A lone tryptophan sits on a strand of the target, a DUF1905 domain-containing protein, within a site that combines nonpolar strand residues with lysines and a glycine-rich loop. A 71-residue helical minibinder is varied against this site, and each mutant is compared with the parent, the best design up to that point. All structures and changes in binding come from computation, not from measurement.

Target sequence: MADDETTFETTIGVEVKGDVWSCVEIPDSVAFLGTGRSVKVDAVVDDVRLENVGAVVTGTGGHMVSLSAKVRKTLGKEIGDPVRVTVTKR

Starting binder: NKKEFREFIDYYWDLFTEAGQKWLRENPEEARKIYDRLAKKYRAKGLSDDSEVVNTFADMRKEVKEIVKNQ

The two are predicted to dock like this:
Amino acid sequence: MADDETTFETTIGVEVKGDVWSCVEIPDSVAFLGTGRSVKVDAVVDDVRLENVGAVVTGTGGHMVSLSAKVRKTLGKEIGDPVRVTVTKR
Amino acid sequence: NKKEFREFIDYYWDLFTEAGQKWLRENPEEARKIYDRLAKKYRAKGLSDDSEVVNTFADMRKEVKEIVKNQ
Repeated sequence: MADDETTFETTIGVEVKGDVWSCVEIPDSVAFLGTGRSVKVDAVVDDVRLENVGAVVTGTGGHMVSLSAKVRKTLGKEIGDPVRVTVTKR
Repeated sequence: NKKEFREFIDYYWDLFTEAGQKWLRENPEEARKIYDRLAKKYRAKGLSDDSEVVNTFADMRKEVKEIVKNQ
């Protein structure tokens, strides 16, 4: 039975086109999601729920999830801070 | 095309700022023109499909941010 969730710890920040975006990268995301294309997922970042959000391509073969300004304010965190993330396939 | 633009916005929506999202809702035709210009630019460079989309988004996010800053 395929696992429909993955939990990981990471640091907020994904380098894209020479800038660092307020995102978290999903480790081994193509294997987990079963696709190289952008898809919708659910996520929990620390204790903040994100429903039906984009797991979008990074341009380097993986996927990332954006932490909006509202989410970061709720977390009290910024780029460079550690988070625990659970991503659930939809 | 219009379908490509709608998919792009749907998947990348949360990566725009809140002010950018408001501007995009209020200015859909101008937003599409910006997208079309940028997508054409990166398509002409012969990048992979993923690289084209990411570069198009990165530039569009920057342009929308500047538009909002100057309002």

The binder engages mainly through helices 1 and 4. Its Leu15, Phe57 and Ala58 meet the target's tryptophan, Trp21, while its Asp10 and Asp59 form salt bridges with target Lys40 and Lys17, respectively.

Applied to this binder, Leu15 to Phe in helix 1 is predicted to be beneficial for binding. Leucine touches target Trp21 and Ser66; phenylalanine keeps both and also reaches Cys23, Val56, Met64 and Val65. Binder Val53 gains contact with target Val57. The larger ring probably fills a mostly nonpolar patch that leucine only partly covers. This mutant becomes the parent.

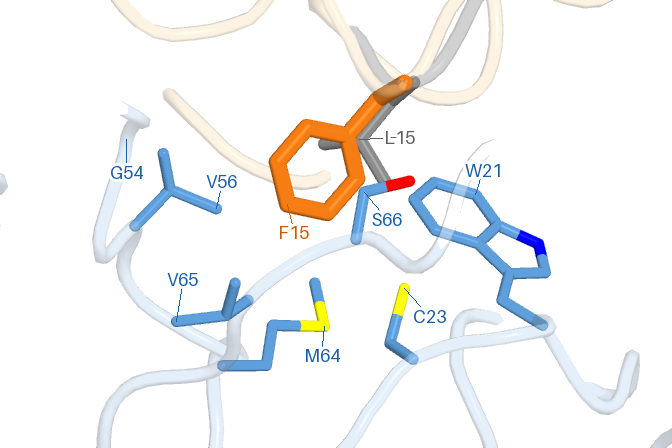
Binder Leu15 (gray) to Phe (orange), with target residues in blue, including Trp21, Cys23, Val56 and Met64. Throughout, dashed lines are the polar contacts of just the one model drawn; the text counts only contacts that most of the models share.

The predicted affinity conferred by Tyr12 to Thr, also in helix 1, exceeds that of the parent. Tyrosine rests against target Val56, which threonine only grazes, but binder Phe57 now reaches that valine and binder Arg61 meets target Trp21. Removing the bulky ring may let helix 4 settle closer. The swap is kept.

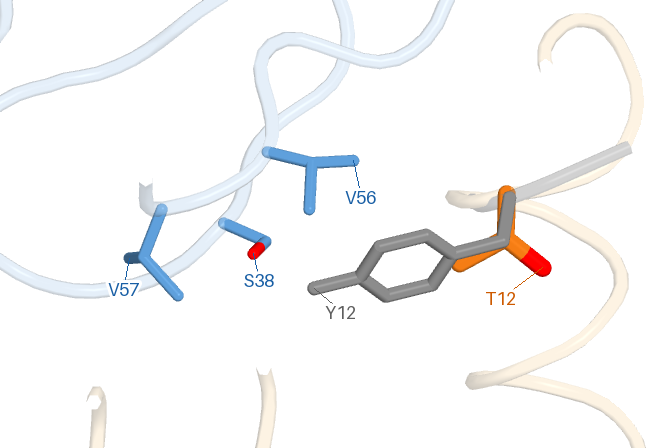
Binder Tyr12 to Thr, with target Ser38, Val56 and Val57.

Tyr11 to Gly likely makes the design a looser binder than the parent, according to the prediction. The helix 1 tyrosine lies along target Ser38, Val39 and Lys40, whereas glycine makes only glancing contact with Lys40, Gly54 and Val56. The salt bridge to target Lys40 passes from binder Asp10 to Asp14, which also gains a hydrogen bond to the target Gly54 backbone. Lost packing and glycine's flexibility plausibly outweigh that gain.

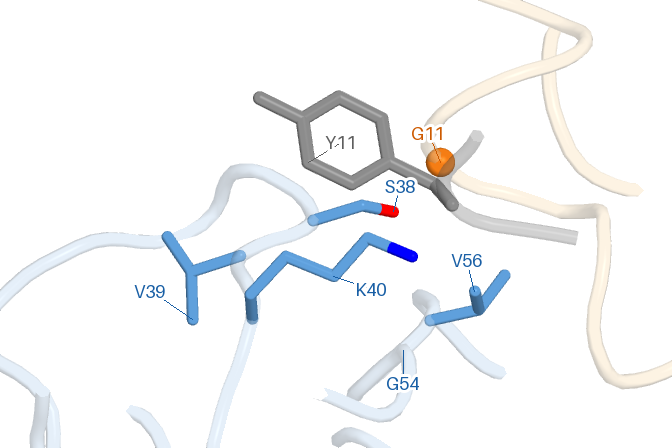
Binder Tyr11 to Gly, with target Ser38, Val39 and Lys40.

Ala58 to Gly in helix 4 appears strongly detrimental to modelled binding. The alanine methyl group nestles against target Lys17 and Trp21, and glycine scarcely reaches either. New hydrogen bonds, from binder Asp50 to the target Gly61 backbone and from the binder Asn55 backbone to target Lys17, do not compensate. The methyl probably both fills a small space and steadies the helix.

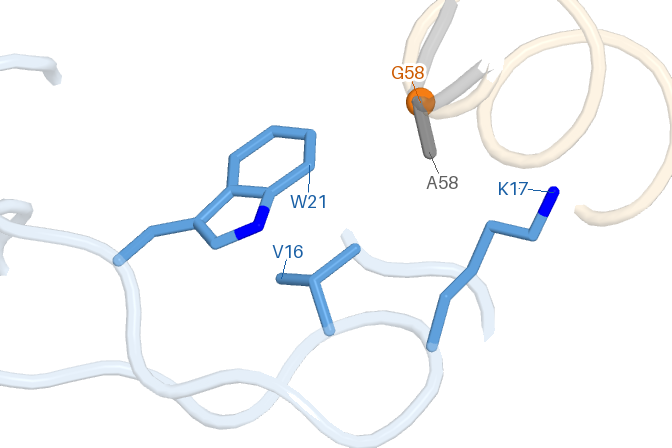
Binder Ala58 to Gly, with target Val16, Lys17 and Trp21.

As long as Tyr11 to Phe is included, the binder is expected to underperform the parent. Both rings contact target Ser38, Val39 and Lys40, so the contacts do not explain the cost of removing the hydroxyl. The parent stays unchanged.

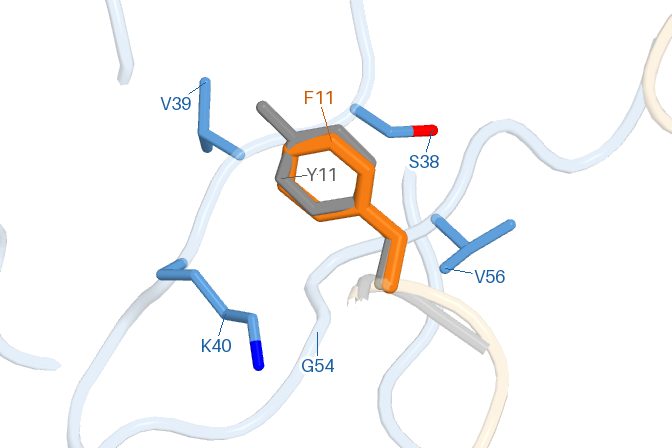
Binder Tyr11 to Phe, with target Ser38, Val39 and Lys40.

Applied together in helix 4, Val54 to Trp and Arg61 to Leu are predicted to be highly detrimental to binding. Valine touches target Thr58 and Gly59, and tryptophan adds Val16, Lys17 and Val57, while leucine keeps the arginine's contact with target Trp21. Binder Phe57 gains target Met64, but binder Ala58 parts from Trp21. The large indole may displace the helix, although this mutant alone cannot separate the two swaps. Neither is kept.

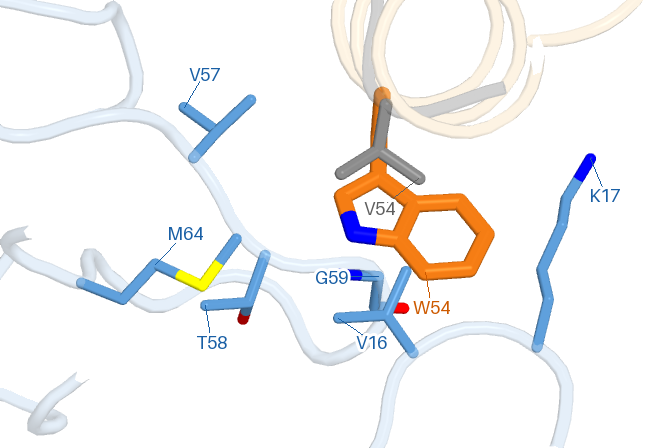
Binder Val54 to Trp, with target Val16, Lys17, Val57, Thr58 and Gly59.

The computed affinity conferred by Arg61 to Leu alone roughly equals that of the parent. Either side chain leans on target Trp21, suggesting that this contact needs no positive charge. The result also points to Val54 to Trp as the main liability in the preceding pair. The parent retains Arg61.

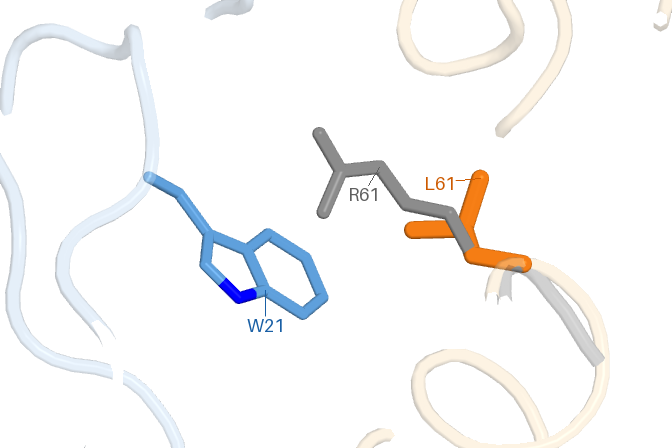
Binder Arg61 to Leu, with target Trp21.

Asp50 to Ser in helix 4 is predicted to make the binder neither tighter nor looser than the parent. Serine preserves the contact with target Val57, a nonpolar neighbour that presumably gains little from a carboxylate. The swap is not carried forward.

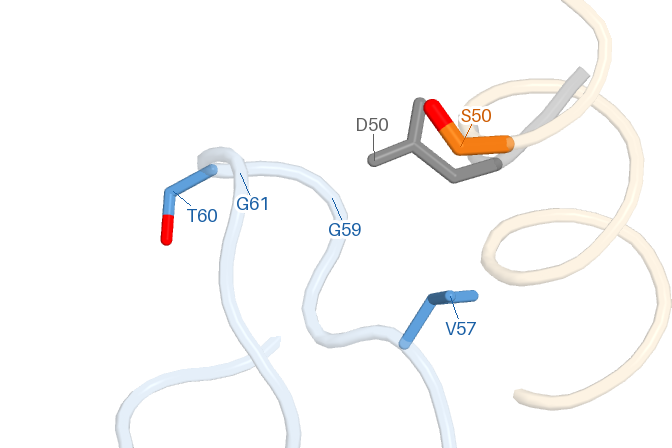
Binder Asp50 to Ser, with target Val57, Gly59, Thr60 and Gly61.

Tyr11 to Val appears beneficial to predicted binding. Valine keeps the contacts with target Ser38 and Val39 but gives up Lys40, and binder Asp14 gains a hydrogen bond to the target Gly54 backbone. Since glycine and phenylalanine both fare worse than tyrosine, the position may suit a compact side chain that still covers Ser38 and Val39. This mutant becomes the parent.

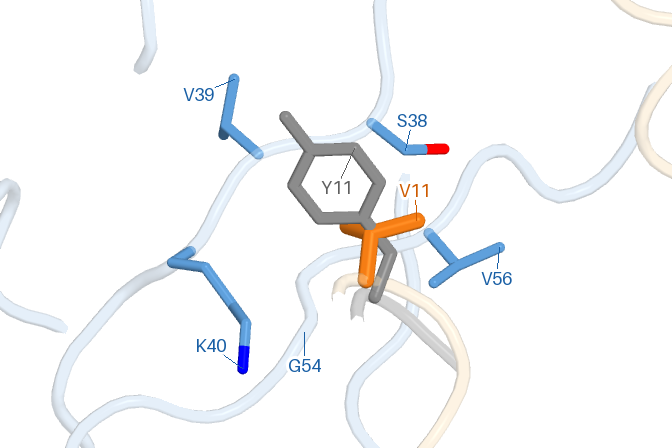
Binder Tyr11 to Val, with target Ser38, Val39, Lys40 and Gly54.

With Phe57 to Val in helix 4, the binder is expected to fall far short of the parent. Phenylalanine spans target Trp21 and Val56, while valine reaches only Trp21. Binder Asp14, Val53 and Val54 also lose their respective contacts with target Gly54, Val57 and Gly59. A short side chain branched next to the backbone may support this part of the interface poorly.

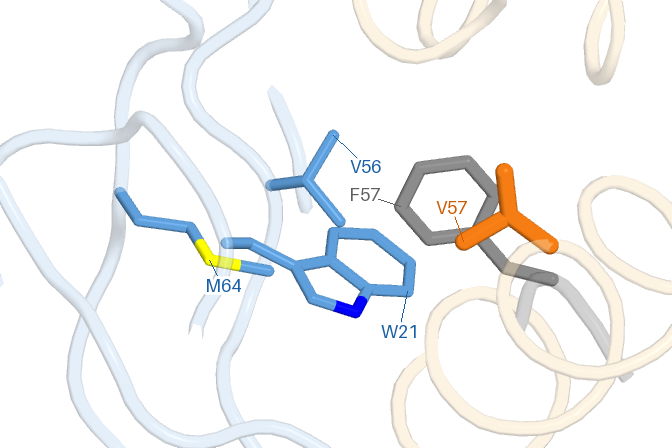
Binder Phe57 to Val, with target Trp21, Val56 and Met64.

Applied to the same parent, Arg61 to Phe is predicted to be detrimental to binding. The new ring still meets target Trp21, but binder Phe15 loses that tryptophan and binder Phe57 loses target Val56. Given that leucine is tolerated here, the likely problem is a rigid ring disturbing neighbouring contacts, more than the loss of charge.

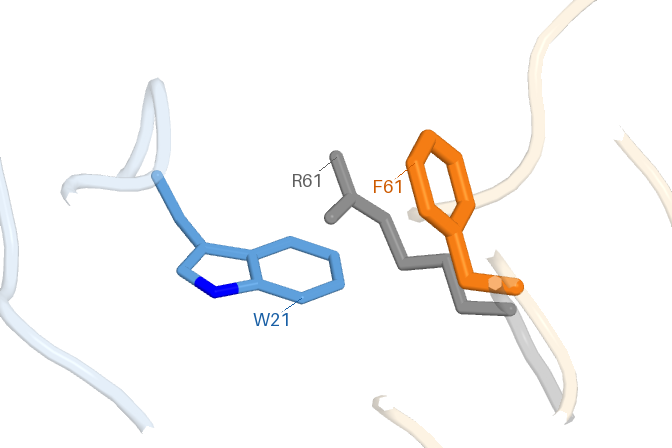
Binder Arg61 to Phe, with target Trp21.

The modelled affinity conferred by Phe57 to Tyr trails that of the parent by a wide margin. Tyrosine retains target Trp21 and Val56, adds Met64 and hydrogen-bonds to the backbone of target Val57, a residue that binder Val54 now touches too. These gains do not account for the result. One possibility is that burying a hydroxyl among nonpolar groups costs more than its hydrogen bond returns.

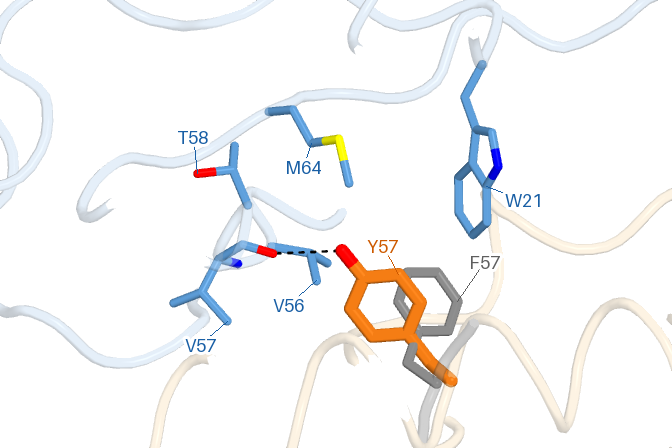
Binder Phe57 to Tyr, with target Trp21, Val56, Val57 and Met64.

Asp14 to Asn in helix 1, combined with Tyr42 to Gly in helix 3, is predicted to make a much looser binder. Asparagine keeps the contact with target Val53 and the main-chain hydrogen bond to Ser66, but its side chain bonds to the target backbone at Ser66 instead of Gly54. Glycine loses the tyrosine's hydrogen bond to target Lys17 and may destabilize helix 3. Either swap could be responsible, and both are dropped.

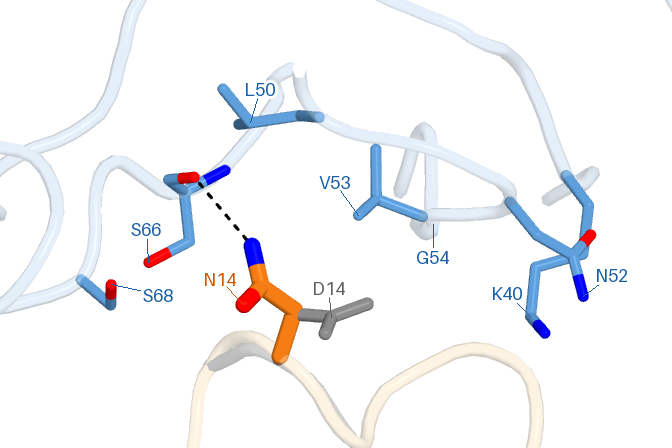
Binder Asp14 to Asn, with target Val53, Gly54 and Ser66.

Asp59 to Gln in helix 4 appears detrimental to computed binding. Aspartate forms a salt bridge with target Lys17, whereas glutamine finds no lasting partner. The hydrogen bonds from binder Tyr42 to that lysine and from binder Asp14 to target Gly54 also disappear. The negative charge probably helps hold the flexible lysine in place.

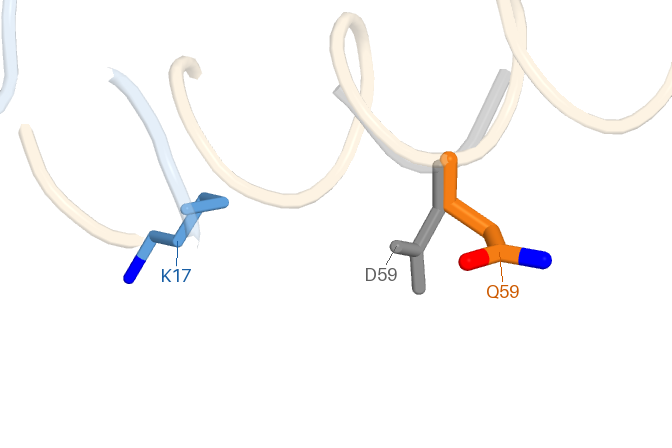
Binder Asp59 to Gln, with target Lys17.

As long as it carries Ala58 to Leu, the binder is expected to underperform the parent severely. Leucine touches target Lys17 and Trp21 just as alanine does, but binder Phe15, Tyr42 and Val54 lose target Trp21, Lys17 and Gly59, respectively. New contacts of binder Asp10 with target Lys40 and binder Val54 with target Val57 do not offset this. The space seems too small for leucine.

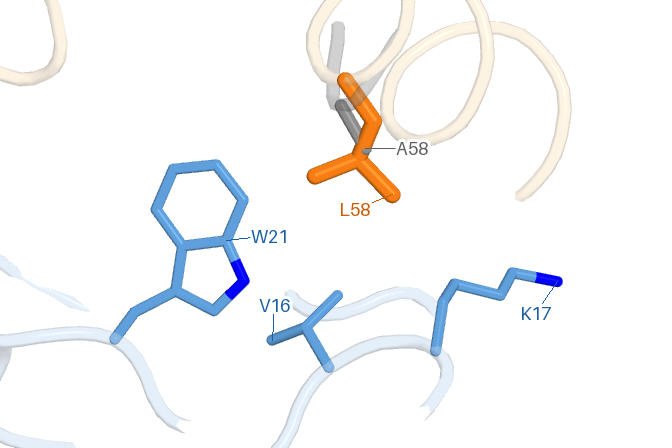
Binder Ala58 to Leu, with target Val16, Lys17 and Trp21.

Applied at the same position, Ala58 to Ile is predicted to be detrimental to binding. Isoleucine adds target Val16 to the alanine's contacts, and target Val57 exchanges binder Val53 for Val54. However, binder Tyr42 and Asp14 lose their hydrogen bonds to target Lys17 and Gly54. Extra bulk again seems to unsettle the surrounding interface, and alanine stays.

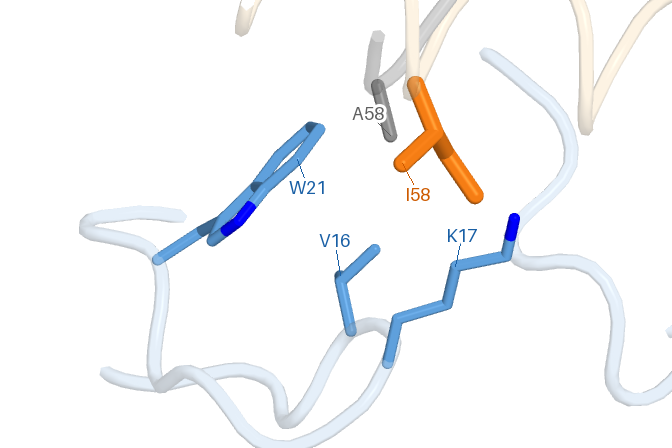
Binder Ala58 to Ile, with target Val16, Lys17 and Trp21.

The predicted affinity conferred by Asp14 to Leu with Phe57 to Lys lies far below that of the parent. The mutant cannot be placed reliably on the target, so its contacts are unknown. Leucine cannot make the aspartate's side-chain hydrogen bond to target Gly54, and lysine brings a charge where phenylalanine meets target Trp21 and Val56. Either change could contribute.

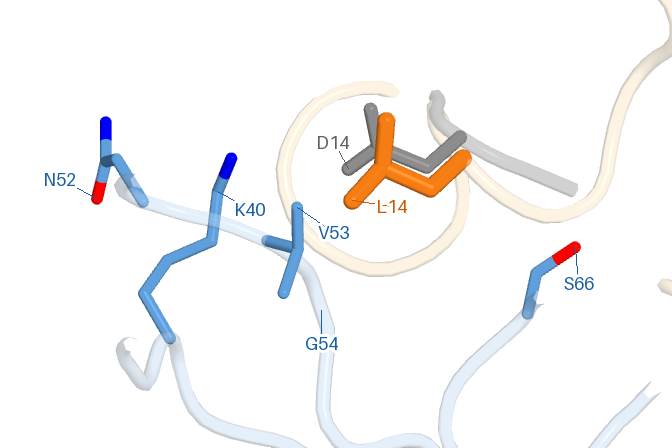
Binder Asp14 to Leu, with the mutant overlaid on the parent's pose, beside target Lys40, Val53, Gly54 and Ser66.

Ser51 to Lys in helix 4 likely makes a tighter binder than the parent, as modelled. Serine only brushes target Gly59, while lysine lies against it and hydrogen-bonds to its backbone. Binder Asp50 also gains that glycine, although binder Asp14 and Asn55 lose hydrogen bonds to target Gly54 and Lys17. The longer side chain probably helps by reaching the loop's accessible backbone. This mutant becomes the parent.

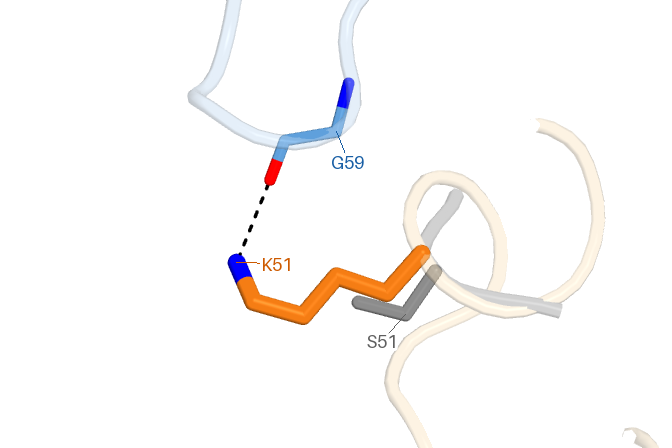
Binder Ser51 to Lys, with target Gly59.

Glu52 to Val together with Phe57 to Leu, both in helix 4, appears beneficial to predicted binding. Position 52 has no persistent target contact before or after. Leucine keeps target Trp21 but releases Val56, which binder Thr12 now contacts, and binder Val54 loses target Gly59. Leucine is longer than valine and better suited to a helix, which may explain why it is accommodated at position 57, but neither swap can be credited alone. Both are kept.

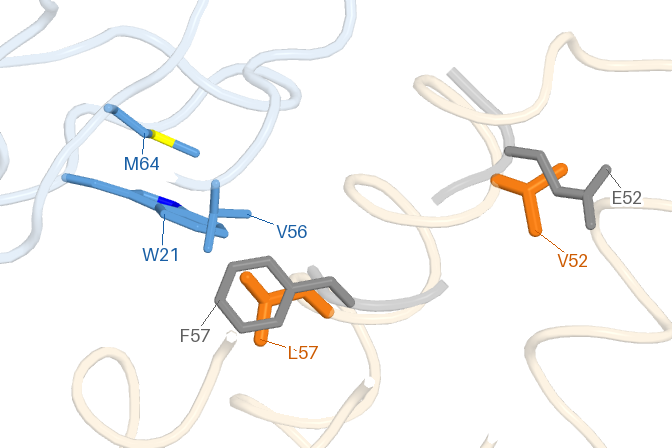
Binder Phe57 to Leu and Glu52 to Val, with target Trp21, Val56 and Met64.

The best design overall thus carries Tyr11 to Val, Tyr12 to Thr, Leu15 to Phe, Ser51 to Lys, Glu52 to Val and Phe57 to Leu. It is predicted to bind far better than the starting binder, and its interface is modelled with confidence.

Final binder: NKKEFREFIDVTWDFFTEAGQKWLRENPEEARKIYDRLAKKYRAKGLSDDKVVVNTLADMRKEVKEIVKNQ

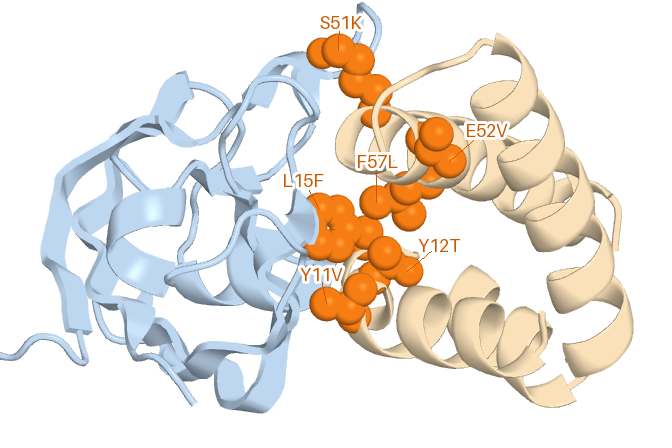
The final complex, with the target in pale blue, the binder in pale orange and side chains that differ from the start as orange spheres.

Against this target, the predictions favor a closely fitted nonpolar core around Trp21. On the binder, that means phenylalanine at position 15 to cover the strand surface, alanine at 58, and leucine or phenylalanine at 57, with leucine assessed only alongside Val52. Compact valine and threonine are preferred to tyrosine at positions 11 and 12. Around this core, the favored design offers Asp59 and Tyr42 to target Lys17, Asp10 to target Lys40, the Asp14 backbone to target Ser66, and Lys51 to the target Gly59 backbone; of these, only Asp59 and Lys51 are supported by single swaps. Binder position 50 tolerates serine, and 61 tolerates leucine.

The predictions disfavor glycine or phenylalanine at binder position 11, valine or tyrosine at 57, glycine or bulky aliphatic residues at 58, neutral glutamine at 59, phenylalanine at 61 and probably tryptophan at 54. Above all, they argue against adding contacts at the expense of those already holding target Trp21 and Lys17.